Interviewer: The target is a DUF4996 domain-containing protein from Fusarium: MGIEKQVDFWADLKTELDLASIKANITTQNVPFIARTHLEHDDWREQAKLALDLKPLISEASFRDLSQVDAMKQQFHDAGITLWVNTLDSVASPGFTDSAALEDPDKVWGRLLRAGFSAIQTDEMAALRSFLPALD
The starting minibinder is: GMSILIPIGNIEDVPPPSDNRADYIVLISDDIREVRIYRNETGEEISLDDVAREDPRNAEIIRLIIEFLRLRAAQ

Predicted starting complex, target first:
Amino acid sequence: MGIEKQVDFWADLKTELDLASIKANITTQNVPFIARTHLEHDDWREQAKLALDLKPLISEASFRDLSQVDAMKQQFHDAGITLWVNTLDSVASPGFTDSAALEDPDKVWGRLLRAGFSAIQTDEMAALRSFLPALD
Amino acid sequence: GMSILIPIGNIEDVPPPSDNRADYIVLISDDIREVRIYRNETGEEISLDDVAREDPRNAEIIRLIIEFLRLRAAQ
């Protein structure tokens, strides 16, 4: 039975039960997994701890305050976790939208990159690409 | 510097890479119809197989993102 398509491969990792289920699916079904880490939730430290335990190759992170990601940057890097952020206006973390980035790309995209994100989902690809040479 | 930078979005009409700090720049369209990979040092467009040969970890990251976007599109 090909049950890989029945299992969420991009899902919240909130509890030890989630972690156990994901590990079992990775081991038995060879299904790729991207962990969603909601640092804007009250239990954000537990979610971060679970991500560090799982060591997914990629984690999509959202946050209440980007300083949360700054504080975890070395640990995510040491765990080998690539950080993904979504800056689309409809879903972005507060203050880190494509619209805000168009006004001041360094304050948004530059700041995200310095916090350790390296995958950026955006509706403003041309603007992001035009900004990157000025990063520093 | 960073080893890889992966903008995901609408890549139609996006210019070739300019000087930046990542070793690889990977443009992925959100519908997976187009993936463009550039070696930043030279501006050379390269294949995922080329990345896999020289940097297997970054190739796996790219492959995982592509697989995720395919699975999402199939829903």
Where do they meet?

Designer: The binder's first strand pairs with the target's strand around I120, while its second helix covers a largely hydrophobic patch including target W10, I34, I58 and W84. All structures and binding outcomes here are computational estimates, not measurements.

Interviewer: The first trial makes M2R and I4L. Binder M2, in a loop, rests against target L113, and I4, on the strand, grazes target S118. Is the variant predicted to hold on as well as before?

Designer: Yes, and even better, so it becomes the parent sequence. R2 still touches L113 and adds hydrogen bonds to target S118 and the backbone of L113 and F117. L4 remains marginal. Arginine's long, hydrogen-donating side chain plausibly helps, though neither substitution is tested alone.

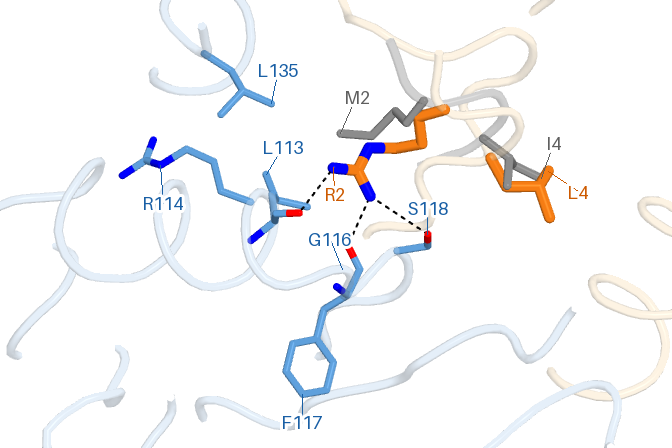
M2R and I4L near target L113, F117 and S118, with old side chains gray, new ones orange and target residues blue. In every panel, a dashed line is a polar contact in that particular model; the text goes by what most predictions agree on, which may be fewer bonds.

Interviewer: Binder F68, on the second helix, contacts target W10, I34 and W84. If F68V were the only difference, would predicted binding stay the same?

Designer: No, it would increase, and V68 is carried forward. Valine keeps those partners and adds target F9, while binder E60 and L64 reach target P32 and F33. A smaller hydrophobic residue may let the helix settle better against this aromatic patch.

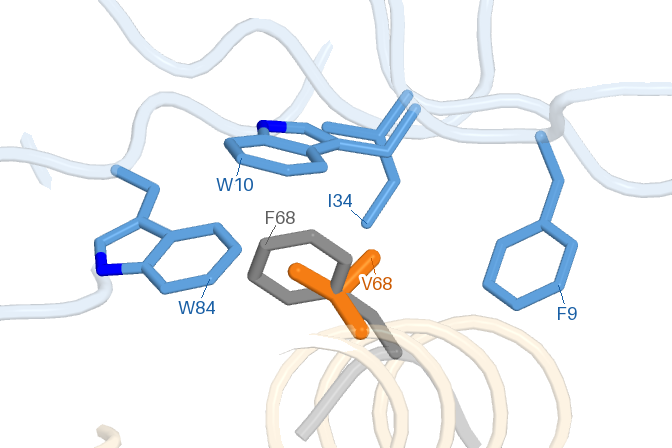
F68V beside target F9, W10, I34 and W84.

Interviewer: Next come I6K and E67Q. Binder I6 forms backbone hydrogen bonds with target S118 and I120 and touches A119; E67, on the helix, touches target F9. What is the predicted impact?

Designer: Binding strength falls sharply. The binder sits differently, K6 has no lasting contact, and Q67 only brushes target P32. Lysine may suit this nonpolar stretch poorly and disrupt strand pairing, but the two effects cannot be separated.

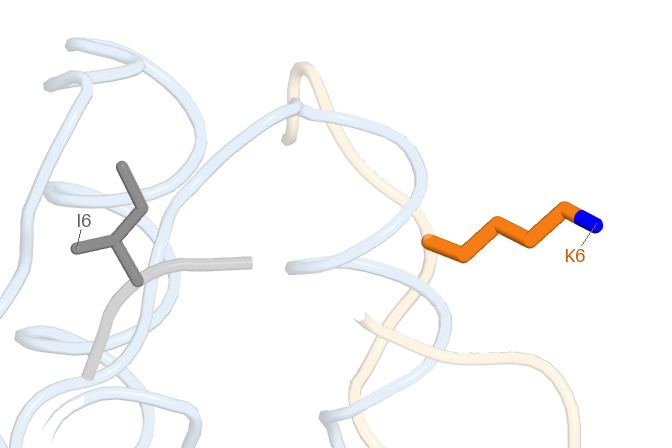
I6K, with the old binder overlaid on the new pose and no target residue near enough to draw.

Interviewer: Binder E12 is a loop residue with no consistent target contact. With E12K, does predicted binding drop?

Designer: Yes, it drops. K12 does not engage the target either. Binder N20 now meets target L132 and P133, while R2 loses its hold on target L113 and F117. The charge reversal seems to act indirectly; local contacts do not explain it.

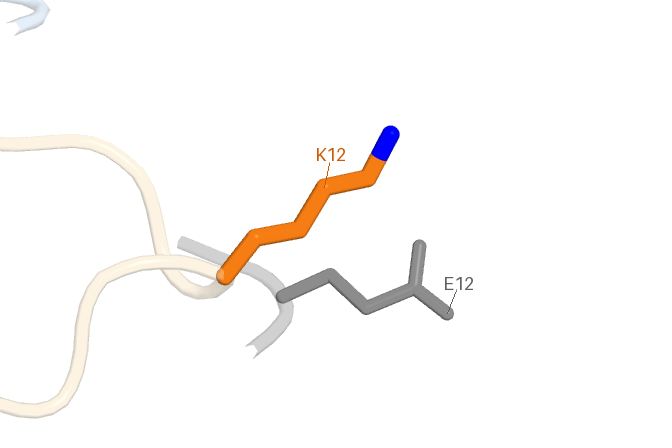
E12K, with the old binder overlaid on the new pose and no target residue near enough to draw.

Interviewer: Binder L5, on the strand, lies against target L132, and V68 against target F9, W10, I34 and W84. How do L5S and V68P compare with the parent sequence?

Designer: The variant probably underperforms it by a wide margin, and no reliable bound arrangement emerges. Serine removes hydrophobic bulk, and proline interrupts a helix's backbone hydrogen bonding. Either could be responsible.

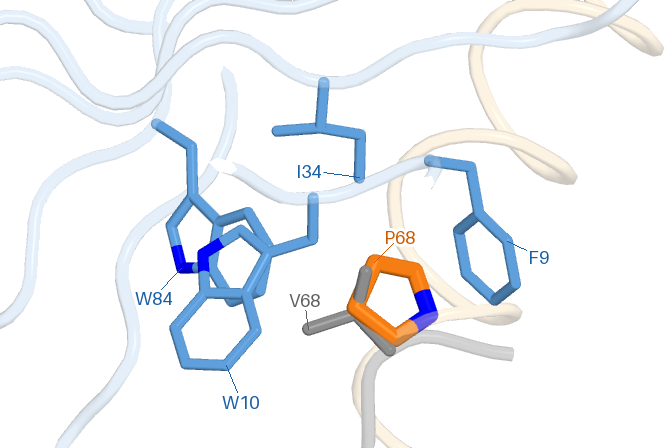
V68P, overlaid on the earlier design's pose, beside target F9, W10, I34 and W84.

Interviewer: Now L5F with R57H. Binder L5 touches target L132; binder R57, on the second helix, touches target L57 and hydrogen-bonds to the G80 backbone. Is the predicted hold as good as before?

Designer: No, it is much weaker. F5 spreads across target L113, I120, L128 and L132, but H57 loses the hydrogen bond and R2 lets go of target L113. Histidine may be too short, or the phenyl ring may displace R2. Extra contact at one position is no guarantee.

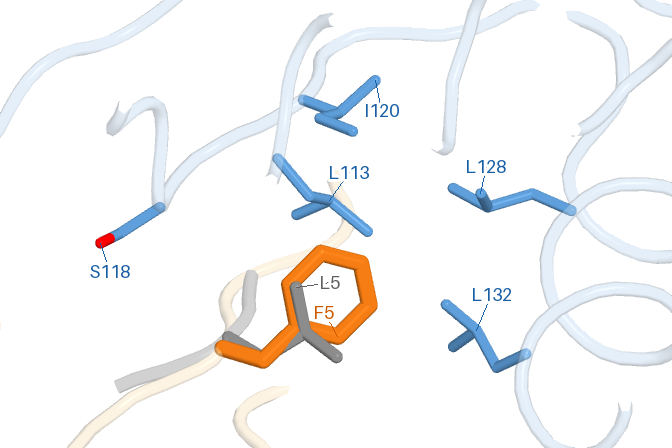
L5F among target L113, S118, I120, L128 and L132.

Interviewer: Binder L4 skims target S118, and I61, on the helix, meets target L57, I58 and T82. With only L4N and I61V changed, would predicted binding stay the same?

Designer: No, it would decrease. Both keep their neighbours, though R2 again loses target L113. Valine may fill the space less well, or asparagine may weaken the strand; the contacts do not say which.

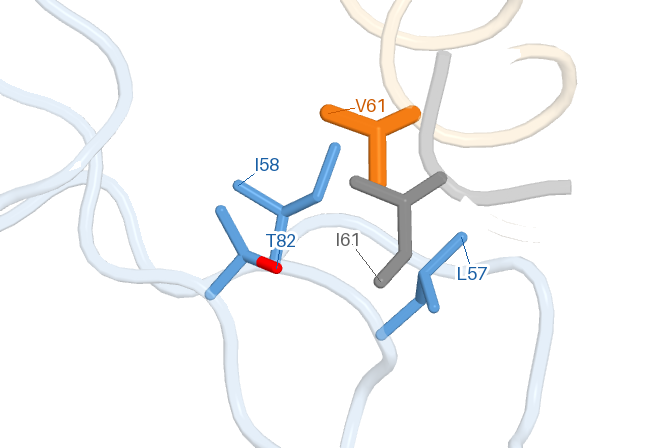
I61V beside target L57, I58 and T82.

Interviewer: What is the predicted impact of L5M and E60P? Binder L5 contacts target L132, and E60, within the helix, contacts target P32 and L57.

Designer: Binding strength decreases greatly. M5 keeps L132 and adds target L113, but P60 loses P32 and hardly reaches L57. Binder R21 also loses hydrogen bonds to the target backbone. Proline distorting the helix is a reasonable suspect, without clearing methionine.

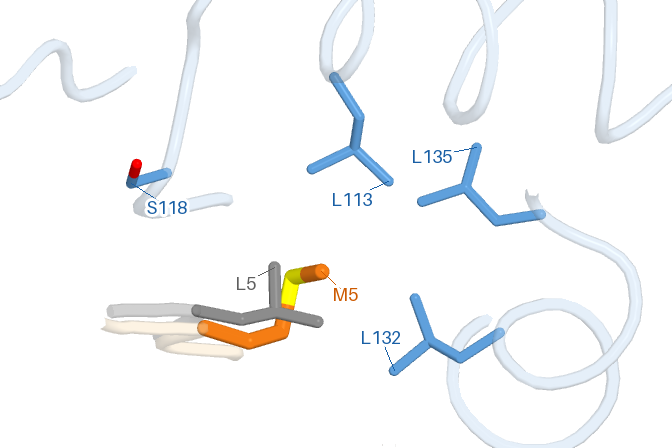
L5M near target L113, S118, L132 and L135.

Interviewer: This trial pairs E12K with N20G, both binder loop positions without persistent target contact. Does predicted binding drop?

Designer: No, it climbs, and both enter the parent sequence. Neither new residue engages the target, so contacts offer no explanation. Since E12K alone does worse, N20G makes the difference, at least alongside K12. Glycine may allow the loop a more favorable shape.

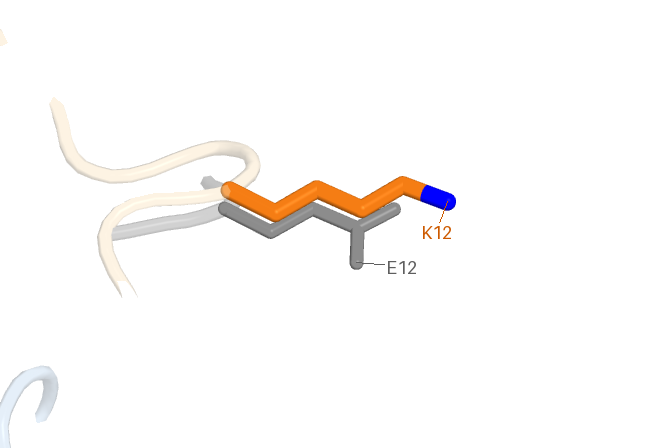
E12K, with no target residue near enough to draw.

Interviewer: On the second helix, binder L69 touches target W84, and L71 touches target F9 and W10. How does a variant with L69N and L71N compare?

Designer: It probably falls far short of the parent sequence. N69 hydrogen-bonds to target Q121, while N71 only skims V7 and W10. That bond apparently cannot repay the loss of leucines against aromatic rings, and asparagine also favors helices less.

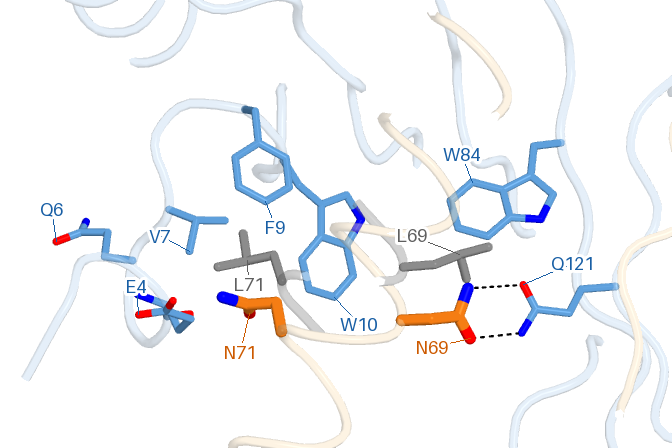
L69N and L71N near target V7, F9, W10, W84 and Q121.

Interviewer: Next are R2Y and R57E. Binder R2 hydrogen-bonds to target L113, F117 and S118, and R57 to the target's G80 backbone. Is the variant predicted to hold on as well?

Designer: No, far less well. Neither replacement maintains contact with the target. Arginine can donate hydrogen bonds to backbone carbonyls, which glutamate cannot, and tyrosine is less adaptable. Their separate costs are unknown.

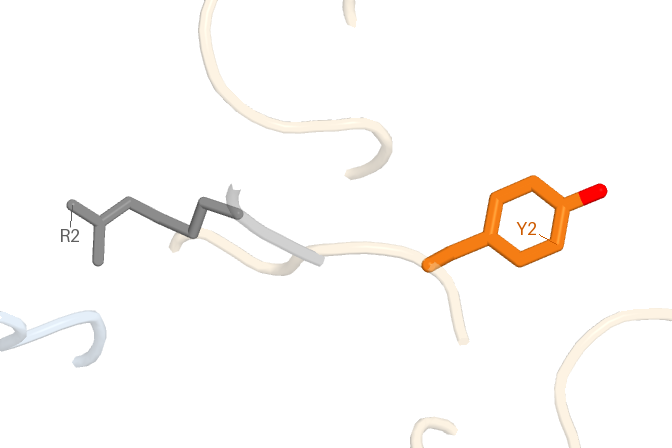
R2Y, with the old binder overlaid on the new pose and no target residue near enough to draw.

Interviewer: Binder I65, on the helix, sits against target I58 and W84, and the terminal Q75 brushes target W10. With just I65M and Q75F, would predicted binding be unchanged?

Designer: No, it would decrease substantially. M65 keeps both partners, and F75 finds no stable one. Flexible methionine might fit less snugly, but the contacts do not account for so large a loss.

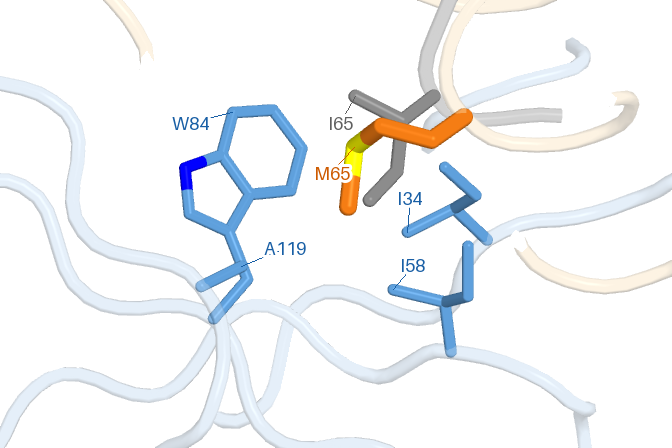
I65M beside target I34, I58, W84 and A119.

Interviewer: What is the predicted impact of I6V and I61V? Binder I6 pairs with the target strand and touches A119; I61 touches target I58 and T82.

Designer: Binding strength decreases. V6 preserves the backbone pairing but loses A119. V61 keeps its partners and adds target L57, while R2 slips off target L113. Both trials containing I61V do worse, which suggests the longer isoleucine fits better, though it is never changed alone.

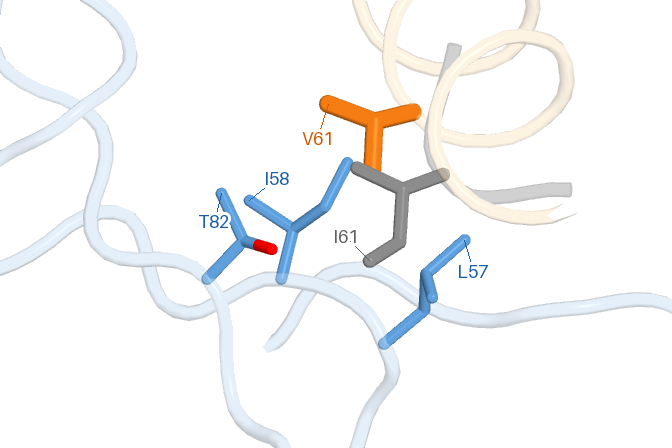
I61V next to target L57, I58 and T82.

Interviewer: Binder I32, in a loop, has no regular target contact, and E67 just grazes target F9. With I32G and E67R, does predicted binding drop?

Designer: No, it climbs, giving a new parent sequence. G32 stays clear of the target, and R67 lightly touches target F9, V31 and P32. Arginine's reach or a freer loop could help, but such faint contacts leave the cause open.

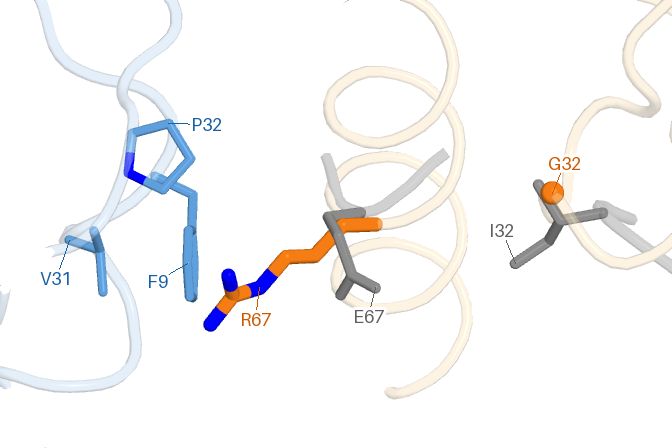
E67R and I32G, with target F9, V31 and P32.

Interviewer: Binder I8, on the strand, touches target W84 and Q121 and forms backbone hydrogen bonds with I120 and T122. R57 bonds to the target's G80 backbone. How do I8R and R57Y fare?

Designer: They probably leave the binder far behind the parent sequence, and no dependable complex is predicted. A long, charged residue may not fit where isoleucine meets W84, and tyrosine may not reproduce R57's hydrogen bond.

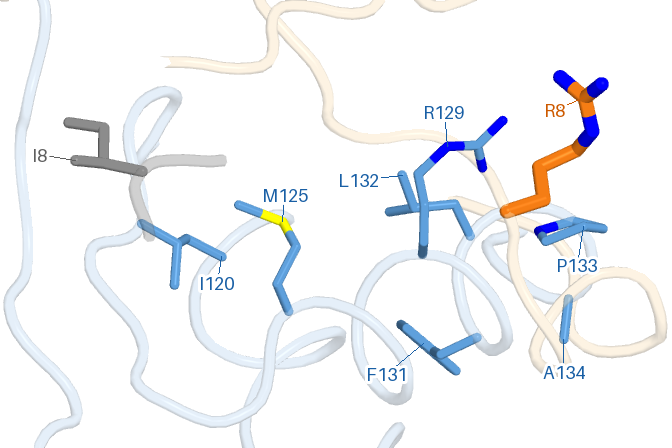
I8R, overlaid on the earlier design's pose, with target I120, M125, R129 and L132 among the residues drawn.

Interviewer: Binder S18, in a loop, brushes target R129 and P133, while I61 contacts target L57, I58 and T82. With S18W and I61F, is the predicted hold as good as before?

Designer: No, it is considerably weaker. W18 lies against target M125, R129 and L132, but F61 loses I58, binder P16 loses its hydrogen bond to target R129, and R2 leaves target L113. Either bulky ring could be shifting the binder.

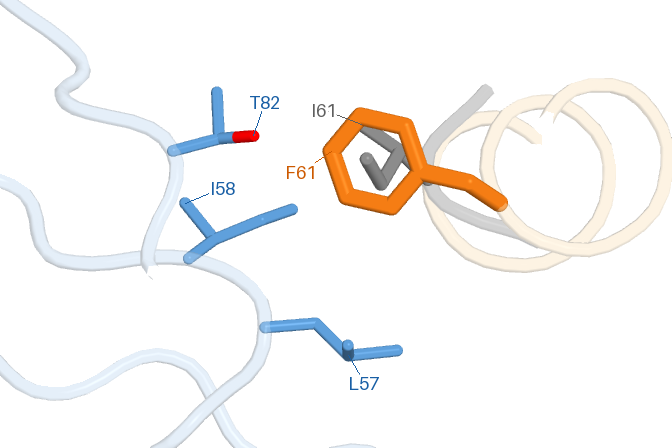
I61F beside target L57, I58 and T82.

Interviewer: Which design is best overall?

Designer: The one carrying M2R, I4L, E12K, N20G, I32G, E67R and V68 in place of F68. It is predicted to bind far better than the start, with a confidently modelled interface: GRSLLIPIGNIKDVPPPSDGRADYIVLISDDGREVRIYRNETGEEISLDDVAREDPRNAEIIRLIIRVLRLRAAQ

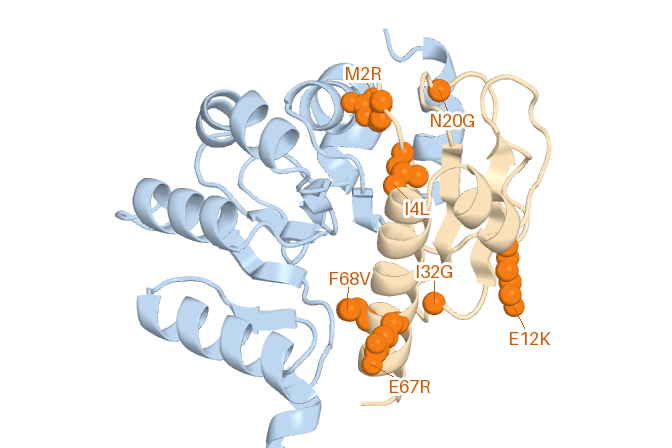
The final complex, with the target pale blue, the binder pale orange and side chains that differ from the start as orange spheres.

Interviewer: What does this target want from a binder?

Designer: The predictions favor a hydrophobic strand: binder I6 and I8 pairing with target S118, I120 and T122, with L5 against target L132 and P7 against target M125 and L128. They also favor an unbroken helix presenting aliphatic side chains: I61, L64 and I65 around target I58, a compact V68 at target W10 and I34, and L69 and L71 against target W84 and F9. Arginines at binder positions 2 and 57 supply hydrogen bonds to the target backbone.

Variants with helix prolines, charges at binder positions 6 or 8, polar replacements for the leucines, or aromatic rings at 5 or 61 all fare poorly in the predictions. Those warnings come from paired substitutions, so each is tentative on its own.